The target was an HPr domain-containing protein.

Target sequence: MVSYKIMLNTINDVKNFVNIVSKYEFEVDLTSGRYVIDAKSIMGIFSLDLSKPIRLDAQCDANSKFIEEIKPFIVE

Starting nanobody, numbered sequentially along the chain: EVQLVESGGGLVQPGGSLTLSCAASGSVSWGNATAWYRQAPGKKRELVAGINKAGLTLYMDSVKGRFTISRDNAKNSVYLQMNSLRAEDTAVYYCAAYELRYGGHGGFKDYWGQGTLVTVSS

Backbone model:
């Protein structure tokens, strides 16, 4: 399992992010405050407070190509 | 208890316009987001447009520029303005509201209306 903090600043970020996550069969969860949602659900993501960083937890290894694809959304 | 009621569907010619309405009843807030979906015969239900609590809007590519989602909090209603209608827009249109759920790997609770039929035909 890998974990990151992400920002989705625009609706295009949300659309692009969901398209990336949906290509993979492993689970990806997003956490904002006490809410946890499935990252493959565009309306779940859309319901979150997008003005704040979101925790991402992916059930993949650290070598997955997924990580490179989501790198534009990762914040440090 | 949340009830969503769609209205405004009907028969319209190609190039025409319709306004769909979604009214919430009871002691309802719209939750965290509201969306319009549609389902054509023999096809999967698809997201058309959404509006979240902050007022950010989302449109699927096939309707962008032709459809506009809006919300009127005073009337407790959400609208879908549909312009430049095409035969491909023929479907039952559903309004949905989403409320985030606490705890666990959850997601959210969704609420759905019964649908309103839109037919685009000469």
């Amino acid at each position: 399992m890998v974990s990151y903090k992400i920002m989705l600043n625009t609706i295009n970020d949300v659309k692009n992010f969901v398209n990336i996550v949906s290509k993979y069969e492993f689970e990806v969860d997003l956490t904002s405050g006490r809410y946890v949602i499935d990252a493959k659900s565009i309306m779940g993501i859309f319901s979150l407070d997008l003005s704040k960083p979101i925790r991402l937890d992916a059930q993949c290894d650290a070598n997955s190509k997924f990580i490179e694809e989501i790198k534009p959304f990762i914040v440090e | 208890e949340v009830q969503l009621v769609e209205s405004g569907g009907g028969l319209v010619q190609p190039g025409g316009s319709l306004t769909l309405s979604c009214a919430a009843s009871g002691s309802v807030s719209w939750g965290n987001a509201t969306a319009w979906y549609r389902q054509a015969p023999g096809k999967k239900r698809e997201l058309v447009a959404g509006i979240n609590k902050a007022g950010l809007t989302l449109y699927m590519d096939s309707v962008k520029g032709r459809f506009t989602i809006s919300r009127d909090n005073a009337k407790n209603s959400v609208y879908l303005q549909m312009n430049s209608l095409r035969a491909e827009d023929t479907a039952v249109y559903y309004c949905a509201a989403y409320e985030l759920r606490y705890g666990g790997h959850g997601g959210f609770k969704d609420y759905w209306g019964q649908g309103t039929l839109v037919t685009v035909s000469s």

All structures and changes in binding described here were predicted, not measured.

## Trial 1

With leucine 100 changed to isoleucine and histidine 105 to tyrosine, both in CDR3, the binder was predicted to bind less avidly than the starting design, which remained the incumbent. Ile100 met the same target residues as leucine had: Tyr35, Ser47 and Leu48. His105 had grazed target Val36, whereas Tyr105 found no steady partner. Isoleucine branches closer to the backbone and may have fitted less comfortably, but the contacts did not reveal which substitution caused the loss.

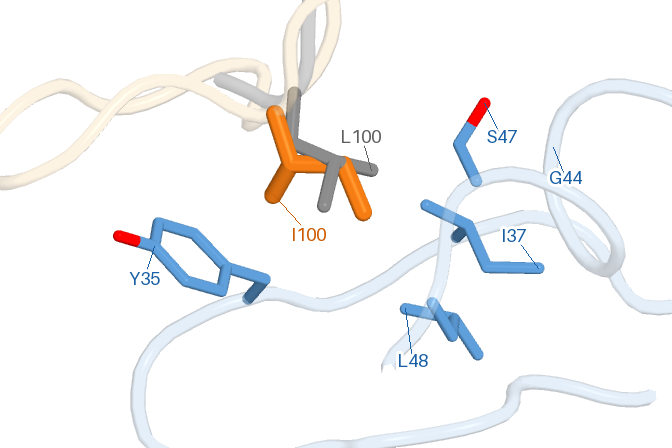
Leucine 100 to isoleucine near target Tyr35, Ser47 and Leu48, with the old side chain in gray, the new in orange and the target residues in blue. Throughout, dashed lines are the polar contacts of just the one model drawn; the discussion ignores those that don't recur across predictions.

## Trial 2

Changing tyrosine 102 to proline and histidine 105 to arginine was a non-event for predicted binding, and the incumbent stayed. Pro102 lay against target Arg34 and Tyr35, as tyrosine had. Arg105 reached an acidic patch, forming salt bridges with target Glu27, Asp29 and Asp38. Exposed charges must shed water to pair, which may explain why these new CDR3 interactions brought no net benefit.

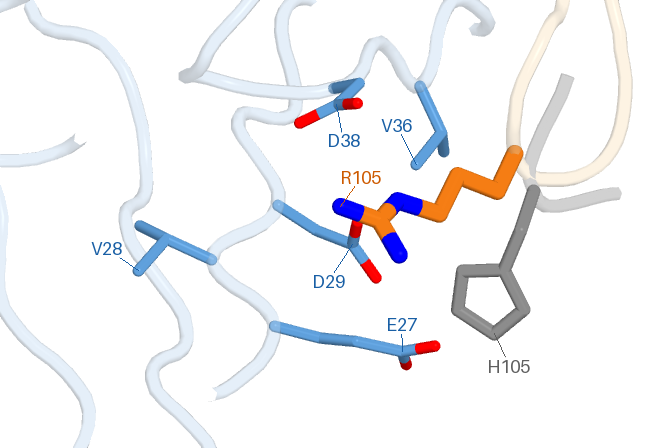
Histidine 105 to arginine, with target Glu27, Asp29 and Asp38.

## Trial 3

Introducing leucine 100 to histidine and glycine 104 to valine lowered computed binding, so neither was kept. His100 retained leucine's neighbours and added a hydrogen bond to target Ser47, while residue 104 still only brushed target Val36. The new bond may not have repaid the cost of placing a polar ring against target Tyr35 and Leu48, although valine could also have strained the loop.

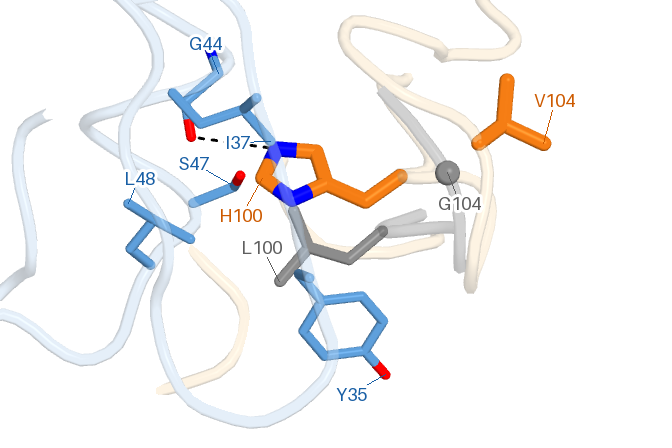
Leucine 100 to histidine and glycine 104 to valine, with target Tyr35, Ser47 and Leu48.

## Trial 4

The predicted affinity conferred by glycine 104 to proline and phenylalanine 108 to leucine far exceeded that of the incumbent, and both were carried forward. In CDR3, Phe108 had rested on target Ser41 and Gly44; Leu108 rested on Met43 and Gly44, exchanging a polar neighbour for a hydrophobic one. Pro104 had no steady target contact, and the salt bridge from binder Asp61 to target Lys15 disappeared. A better fit against the methionine, a stiffer loop, or both could account for the gain.

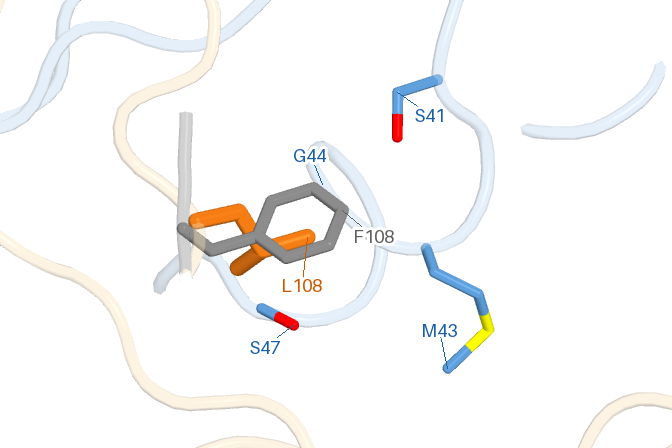
Phenylalanine 108 to leucine, with target Ser41, Met43 and Gly44.

## Trial 5

When CDR2 was edited by glycine 50 to isoleucine and leucine 58 to valine, the binder was expected to bind much less strongly, and the incumbent stood. Gly50 had scarcely reached target Phe46, whereas Ile50 pressed against both it and Met43. Val58 kept leucine's contacts with target Ile11 and Phe46, but the backbone of binder Tyr59 lost its hydrogen bond to target Lys15. Added bulk at 50 may have wedged the surfaces apart, or the shorter valine may have filled its site poorly.

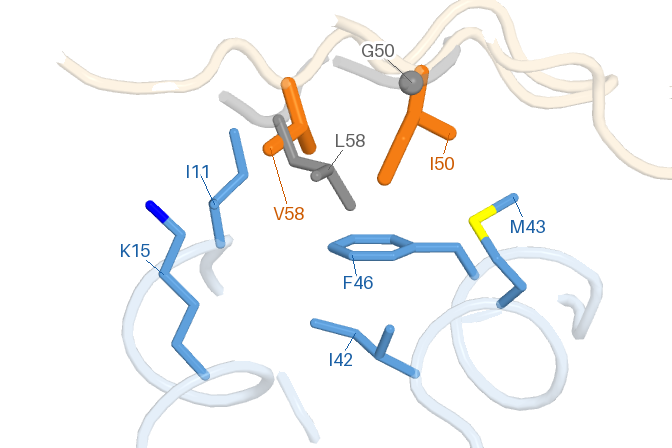
Glycine 50 to isoleucine and leucine 58 to valine, with target Ile11, Met43 and Phe46.

## Trial 6

Threonine 57 to leucine together with tyrosine 98 to phenylalanine was predicted to favor complex formation, and this variant became the incumbent. Residue 57, in CDR2, remained at the fringe of target Ile11 and Phe46. In CDR3, Phe98 kept the contact with target Met43, and losing the hydroxyl plausibly suited that nonpolar partner. Elsewhere, binder Ala33 gained contact with target Phe46, and binder Leu58 with target Lys15 and Ile42. This suggested a closer overall fit, attributable to either substitution or both.

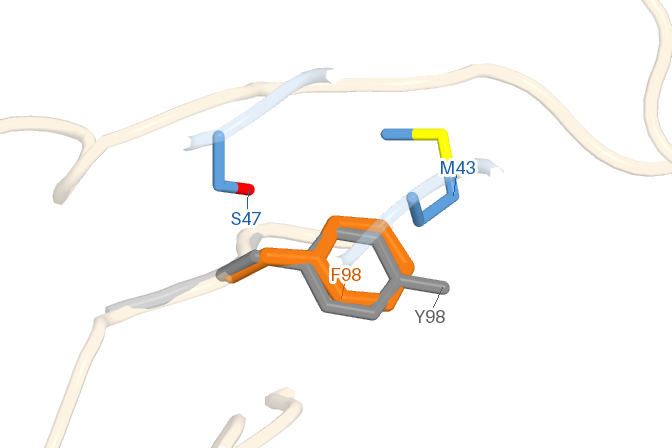
Tyrosine 98 to phenylalanine, with target Met43 and Ser47.

## Trial 7

The binder with asparagine 32 changed to glutamate and asparagine 52 to serine was predicted to bind less avidly than the incumbent and was set aside. In CDR1, Glu32 preserved the contact with target Ser47. In CDR2, Ser52 still touched target Phe46 but lacked asparagine's hydrogen bond to that residue's backbone. Serine was probably too short to make the bond, though the new charge at 32 might also have carried a cost.

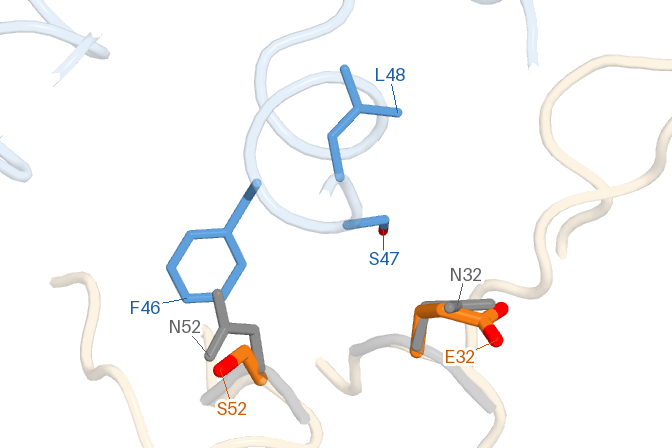
Asparagine 32 to glutamate and asparagine 52 to serine, with target Phe46 and Ser47.

## Trial 8

Returning phenylalanine 98 to tyrosine while changing tyrosine 102 to proline made little difference to modelled binding, so the incumbent was retained. Residue 98 stayed on target Met43, and residue 102 on target Arg34 and Tyr35. Binder Gly103 gained a backbone-to-backbone hydrogen bond with target Arg34. A benefit from that bond could have been offset by the restored hydroxyl at 98, or both substitutions could have been nearly neutral.

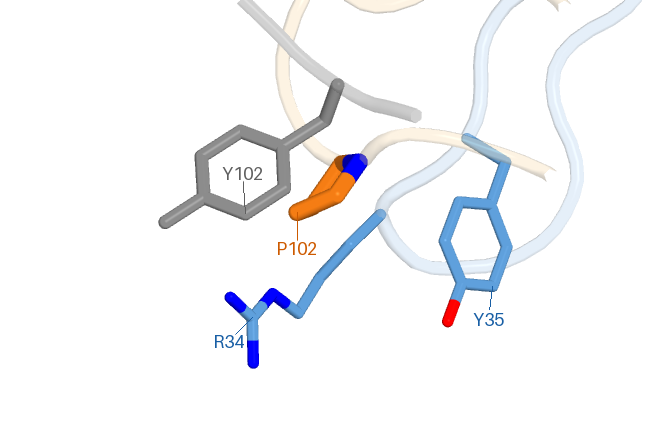
Tyrosine 102 to proline, with target Arg34 and Tyr35.

## Trial 9

Introducing glycine 50 to tyrosine and tyrosine 59 to phenylalanine sharply lowered predicted binding, and both were dropped. The variant could not be placed reliably on the target, so its contacts were unknown. Tyr59 had bonded to target Lys15 through its backbone, which phenylalanine could also do. Suspicion therefore fell on position 50, where a large ring near target Phe46 may have found no room.

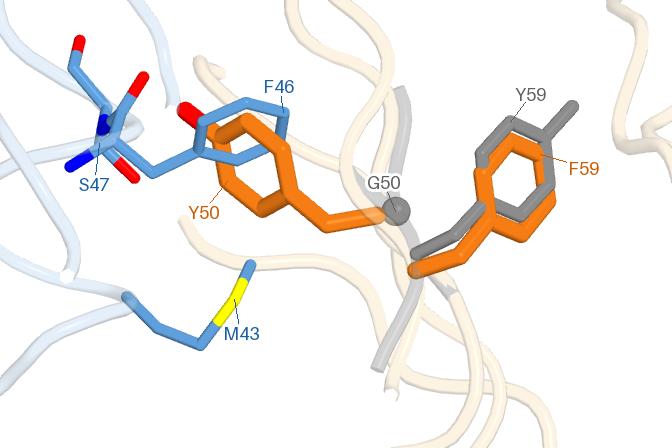
Glycine 50 to tyrosine and tyrosine 59 to phenylalanine, laid onto the earlier design's pose beside target Met43, Phe46 and Ser47.

## Trial 10

The computed affinity conferred by alanine 35 to proline and leucine 108 to phenylalanine trailed far behind that of the incumbent, which was kept. Pro35, in CDR1, maintained alanine's contact with target Met43. Phe108 touched target Ser47 in addition to Met43 and Gly44, and binder Lys64 came near the like charge of target Lys15. The result was consistent with a preference for leucine at 108, but proline, which lacks a backbone amide hydrogen, might also have disturbed the nanobody's fold.

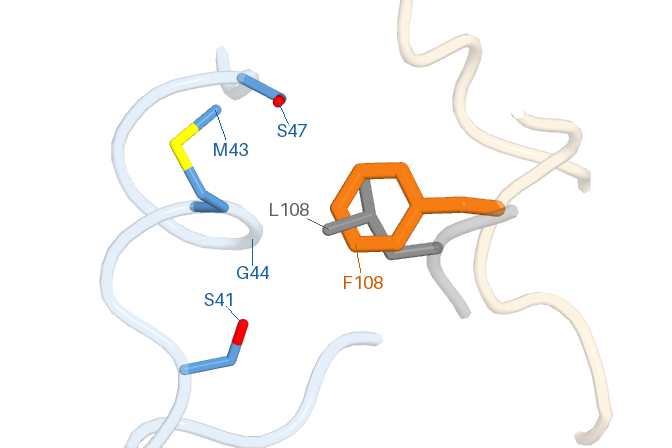
Leucine 108 to phenylalanine, with target Met43, Gly44 and Ser47.

## Trial 11

Edited by leucine 58 to tryptophan and leucine 108 to methionine, the binder was expected to bind far less strongly and was not kept. Both positions retained their target partners: Ile11, Lys15, Ile42 and Phe46 for residue 58, and Met43 and Gly44 for residue 108. Binder Ala33, however, lost touch with target Phe46. The bulky indole may have propped the interface open, although the contacts alone did not explain so large a loss.

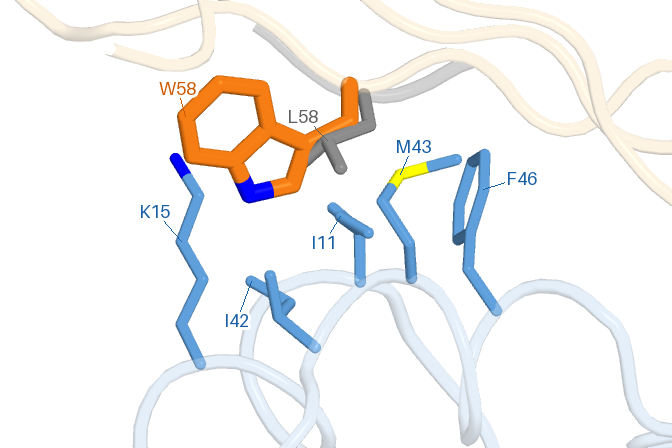
Leucine 58 to tryptophan, with target Ile11, Lys15, Ile42 and Phe46.

## Trial 12

Leucine 56 to arginine with leucine 57 to lysine left predicted complex formation essentially unaffected, and the incumbent remained. Arg56 traded leucine's packing against target Ile11 and Phe46 for a hydrogen bond to the backbone of target Asn9, while Lys57 stayed peripheral. Binder Tyr37 reached target Met43 and binder Gly103 bonded to target Arg34, but binder Ala33 left target Phe46. Tolerance of these charges suggested that this edge of CDR2 was open to solvent.

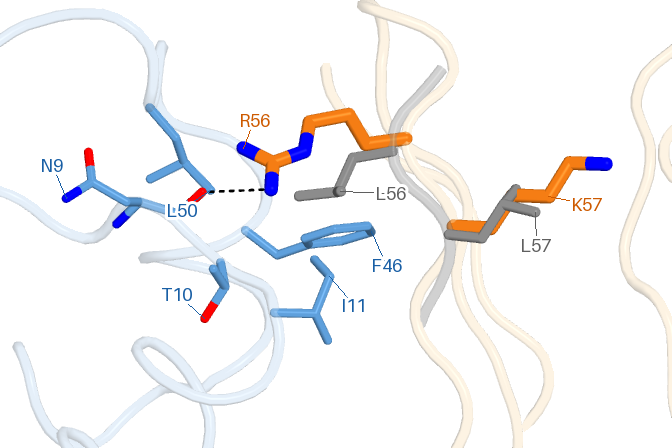
Leucine 56 to arginine and leucine 57 to lysine, with target Asn9, Ile11 and Phe46.

## Trial 13

With glycine 31 changed to isoleucine and tyrosine 102 to proline, the binder was predicted to bind more avidly and became the incumbent. Residue 31, in CDR1, had no steady target contact before or after. Pro102 stayed against target Arg34 and Tyr35, and binder Gly103 gained the backbone hydrogen bond to that arginine, perhaps because proline restrained the loop. Since the earlier pairings of Pro102 had been neutral, an indirect contribution from Ile31 remained possible.

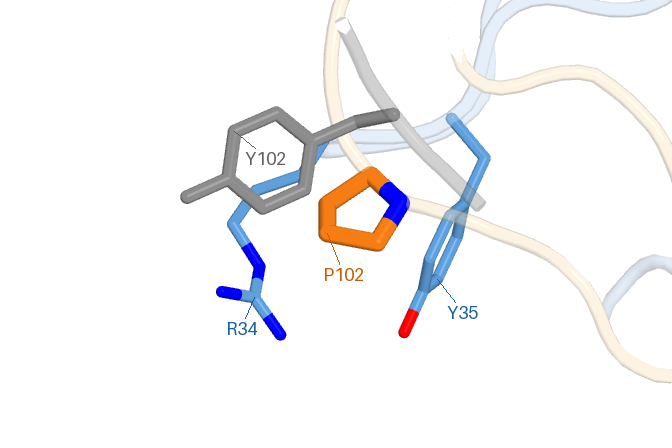
Tyrosine 102 to proline beside target Arg34 and Tyr35.

## Trial 14

Changing leucine 58 to tyrosine and leucine 100 to tyrosine was a heavy loss for predicted binding, and both leucines were retained. Tyr58 kept the same partners. Tyr100 added contact with target Ile37 and a hydrogen bond to the backbone of target Gly44. Yet other CDR3 contacts gave way: Pro102 left target Tyr35, Gly103 lost its bond to target Arg34, and Leu108 left target Met43. The larger ring seemed to have gained its contacts by displacing the surrounding loop.

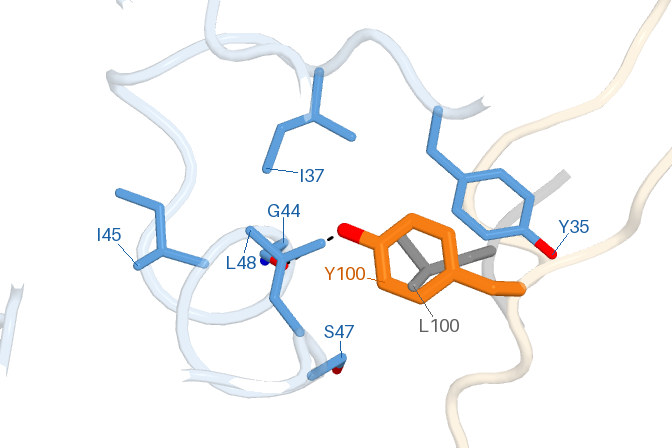
Leucine 100 to tyrosine, with target Tyr35, Ile37, Gly44 and Leu48.

## Trial 15

Introducing alanine 33 to arginine and leucine 100 to glycine greatly lowered computed binding, leaving the incumbent in place. No dependable model of the complex emerged. Ala33 had sat against target Phe46 and Ser47, where a long, charged side chain would probably be crowded. Glycine at 100 removed the side chain that had covered target Tyr35, Ser47 and Leu48. Either change might have been enough.

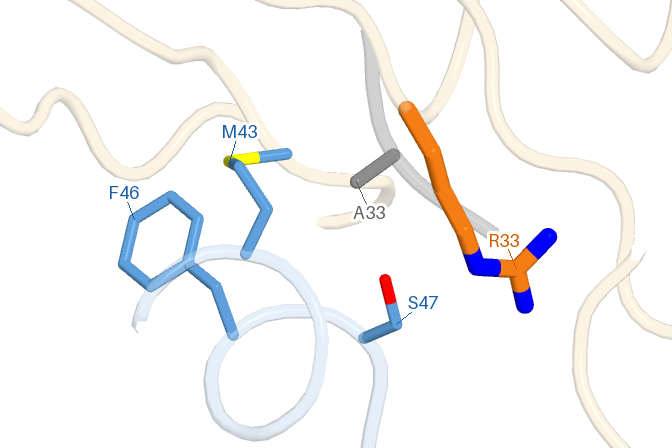
Alanine 33 to arginine, with target Met43, Phe46 and Ser47.

## Trial 16

The modelled affinity conferred by isoleucine 51 to histidine and asparagine 52 to leucine fell far short of the incumbent's, so neither was adopted. His51 lost isoleucine's marginal contact with target Phe46. Leu52 lay against target Met43 and Phe46 but could not supply asparagine's hydrogen bond. Although binder Lys53 gained a bond to the backbone of target Ser47, binder Asn32 and Ala33 lost their packing against the target. The added hydrophobic contact apparently could not compensate for a missing bond and a disengaged CDR1.

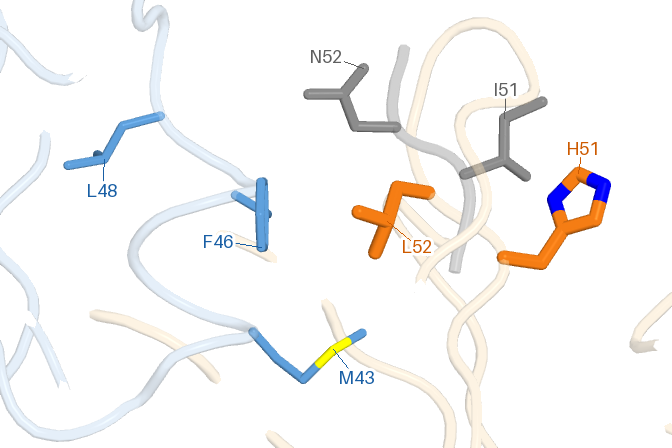
Isoleucine 51 to histidine and asparagine 52 to leucine, with target Met43 and Phe46.

## Trial 17

When edited by leucine 56 to arginine and glycine 107 to aspartate, the binder was expected to bind about as strongly as the incumbent, which stayed. Arg56 kept contact with target Phe46, added Ile11 and bonded to the backbone of Asn9. Where Gly107 had only skimmed target Val36 and Ile37, Asp107 lay against target Tyr35 and Val36 and hydrogen-bonded to the latter's backbone. These gains may have been cancelled elsewhere, as binder Ala33, Leu58 and Gly103 parted from target Phe46, Lys15 and Arg34, respectively.

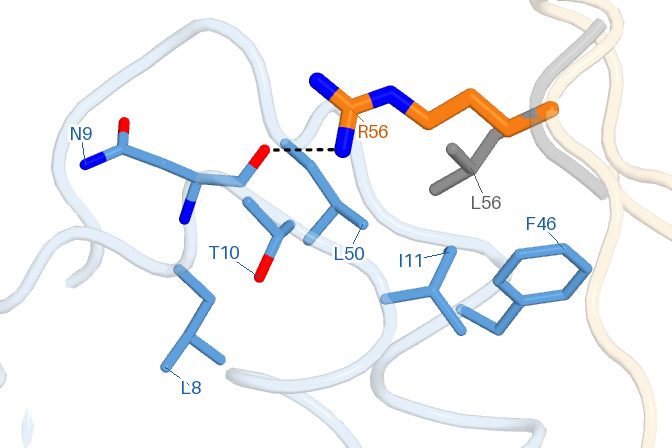
Leucine 56 to arginine, with target Asn9, Ile11 and Phe46.

## The resulting design

The best design overall came from trial 13: EVQLVESGGGLVQPGGSLTLSCAASGSVSWINATAWYRQAPGKKRELVAGINKAGLLLYMDSVKGRFTISRDNAKNSVYLQMNSLRAEDTAVYYCAAFELRPGPHGGLKDYWGQGTLVTVSS

It carried Ile31, Leu57, Phe98, Pro102, Pro104 and Leu108. Its interface was modelled with confidence, and its predicted binding far surpassed that of the starting nanobody.

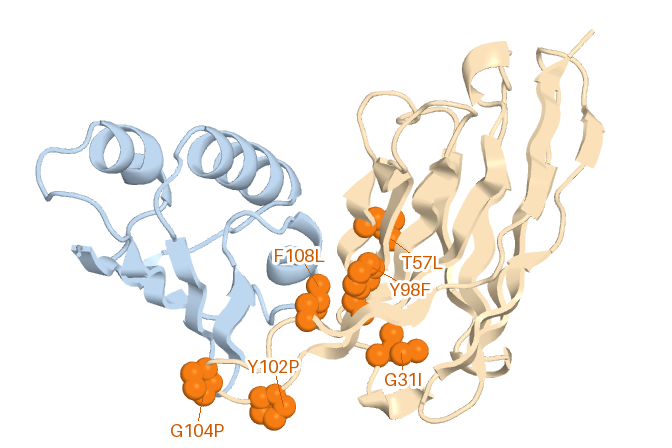
The final complex, with the target in pale blue, the binder in pale orange and the side chains that differ from the start as orange spheres.

The predictions favored closely fitted, mostly nonpolar side chains around the target's helical Met43, Phe46 and Ser47. Binder Ala35, Leu47, Phe98 and Leu108 gathered around the methionine, while binder Leu58 covered target Ile11, Ile42 and Phe46, and binder Leu100 spanned target Tyr35, Ser47 and Leu48. Polar links completed the interface: binder Asn52 and Gly103 bonded to the target backbone at Phe46 and Arg34, and target Lys15 met both the backbone of binder Tyr59 and, once again, the charge of Asp61. Prolines at 102 and 104 suited CDR3, and binder positions 56, 57, 105 and 107 tolerated charge without evident gain.

Because substitutions came in pairs, the preferences at single positions remained inferences. Within that limit, the predictions favored a binder with small residues at 33 and 50, alanine over proline at 35, asparagine at 52, and leucine at 58, 100 and 108. They disfavored aromatic bulk at those leucine positions, and any new contact that came at the expense of the packing around it.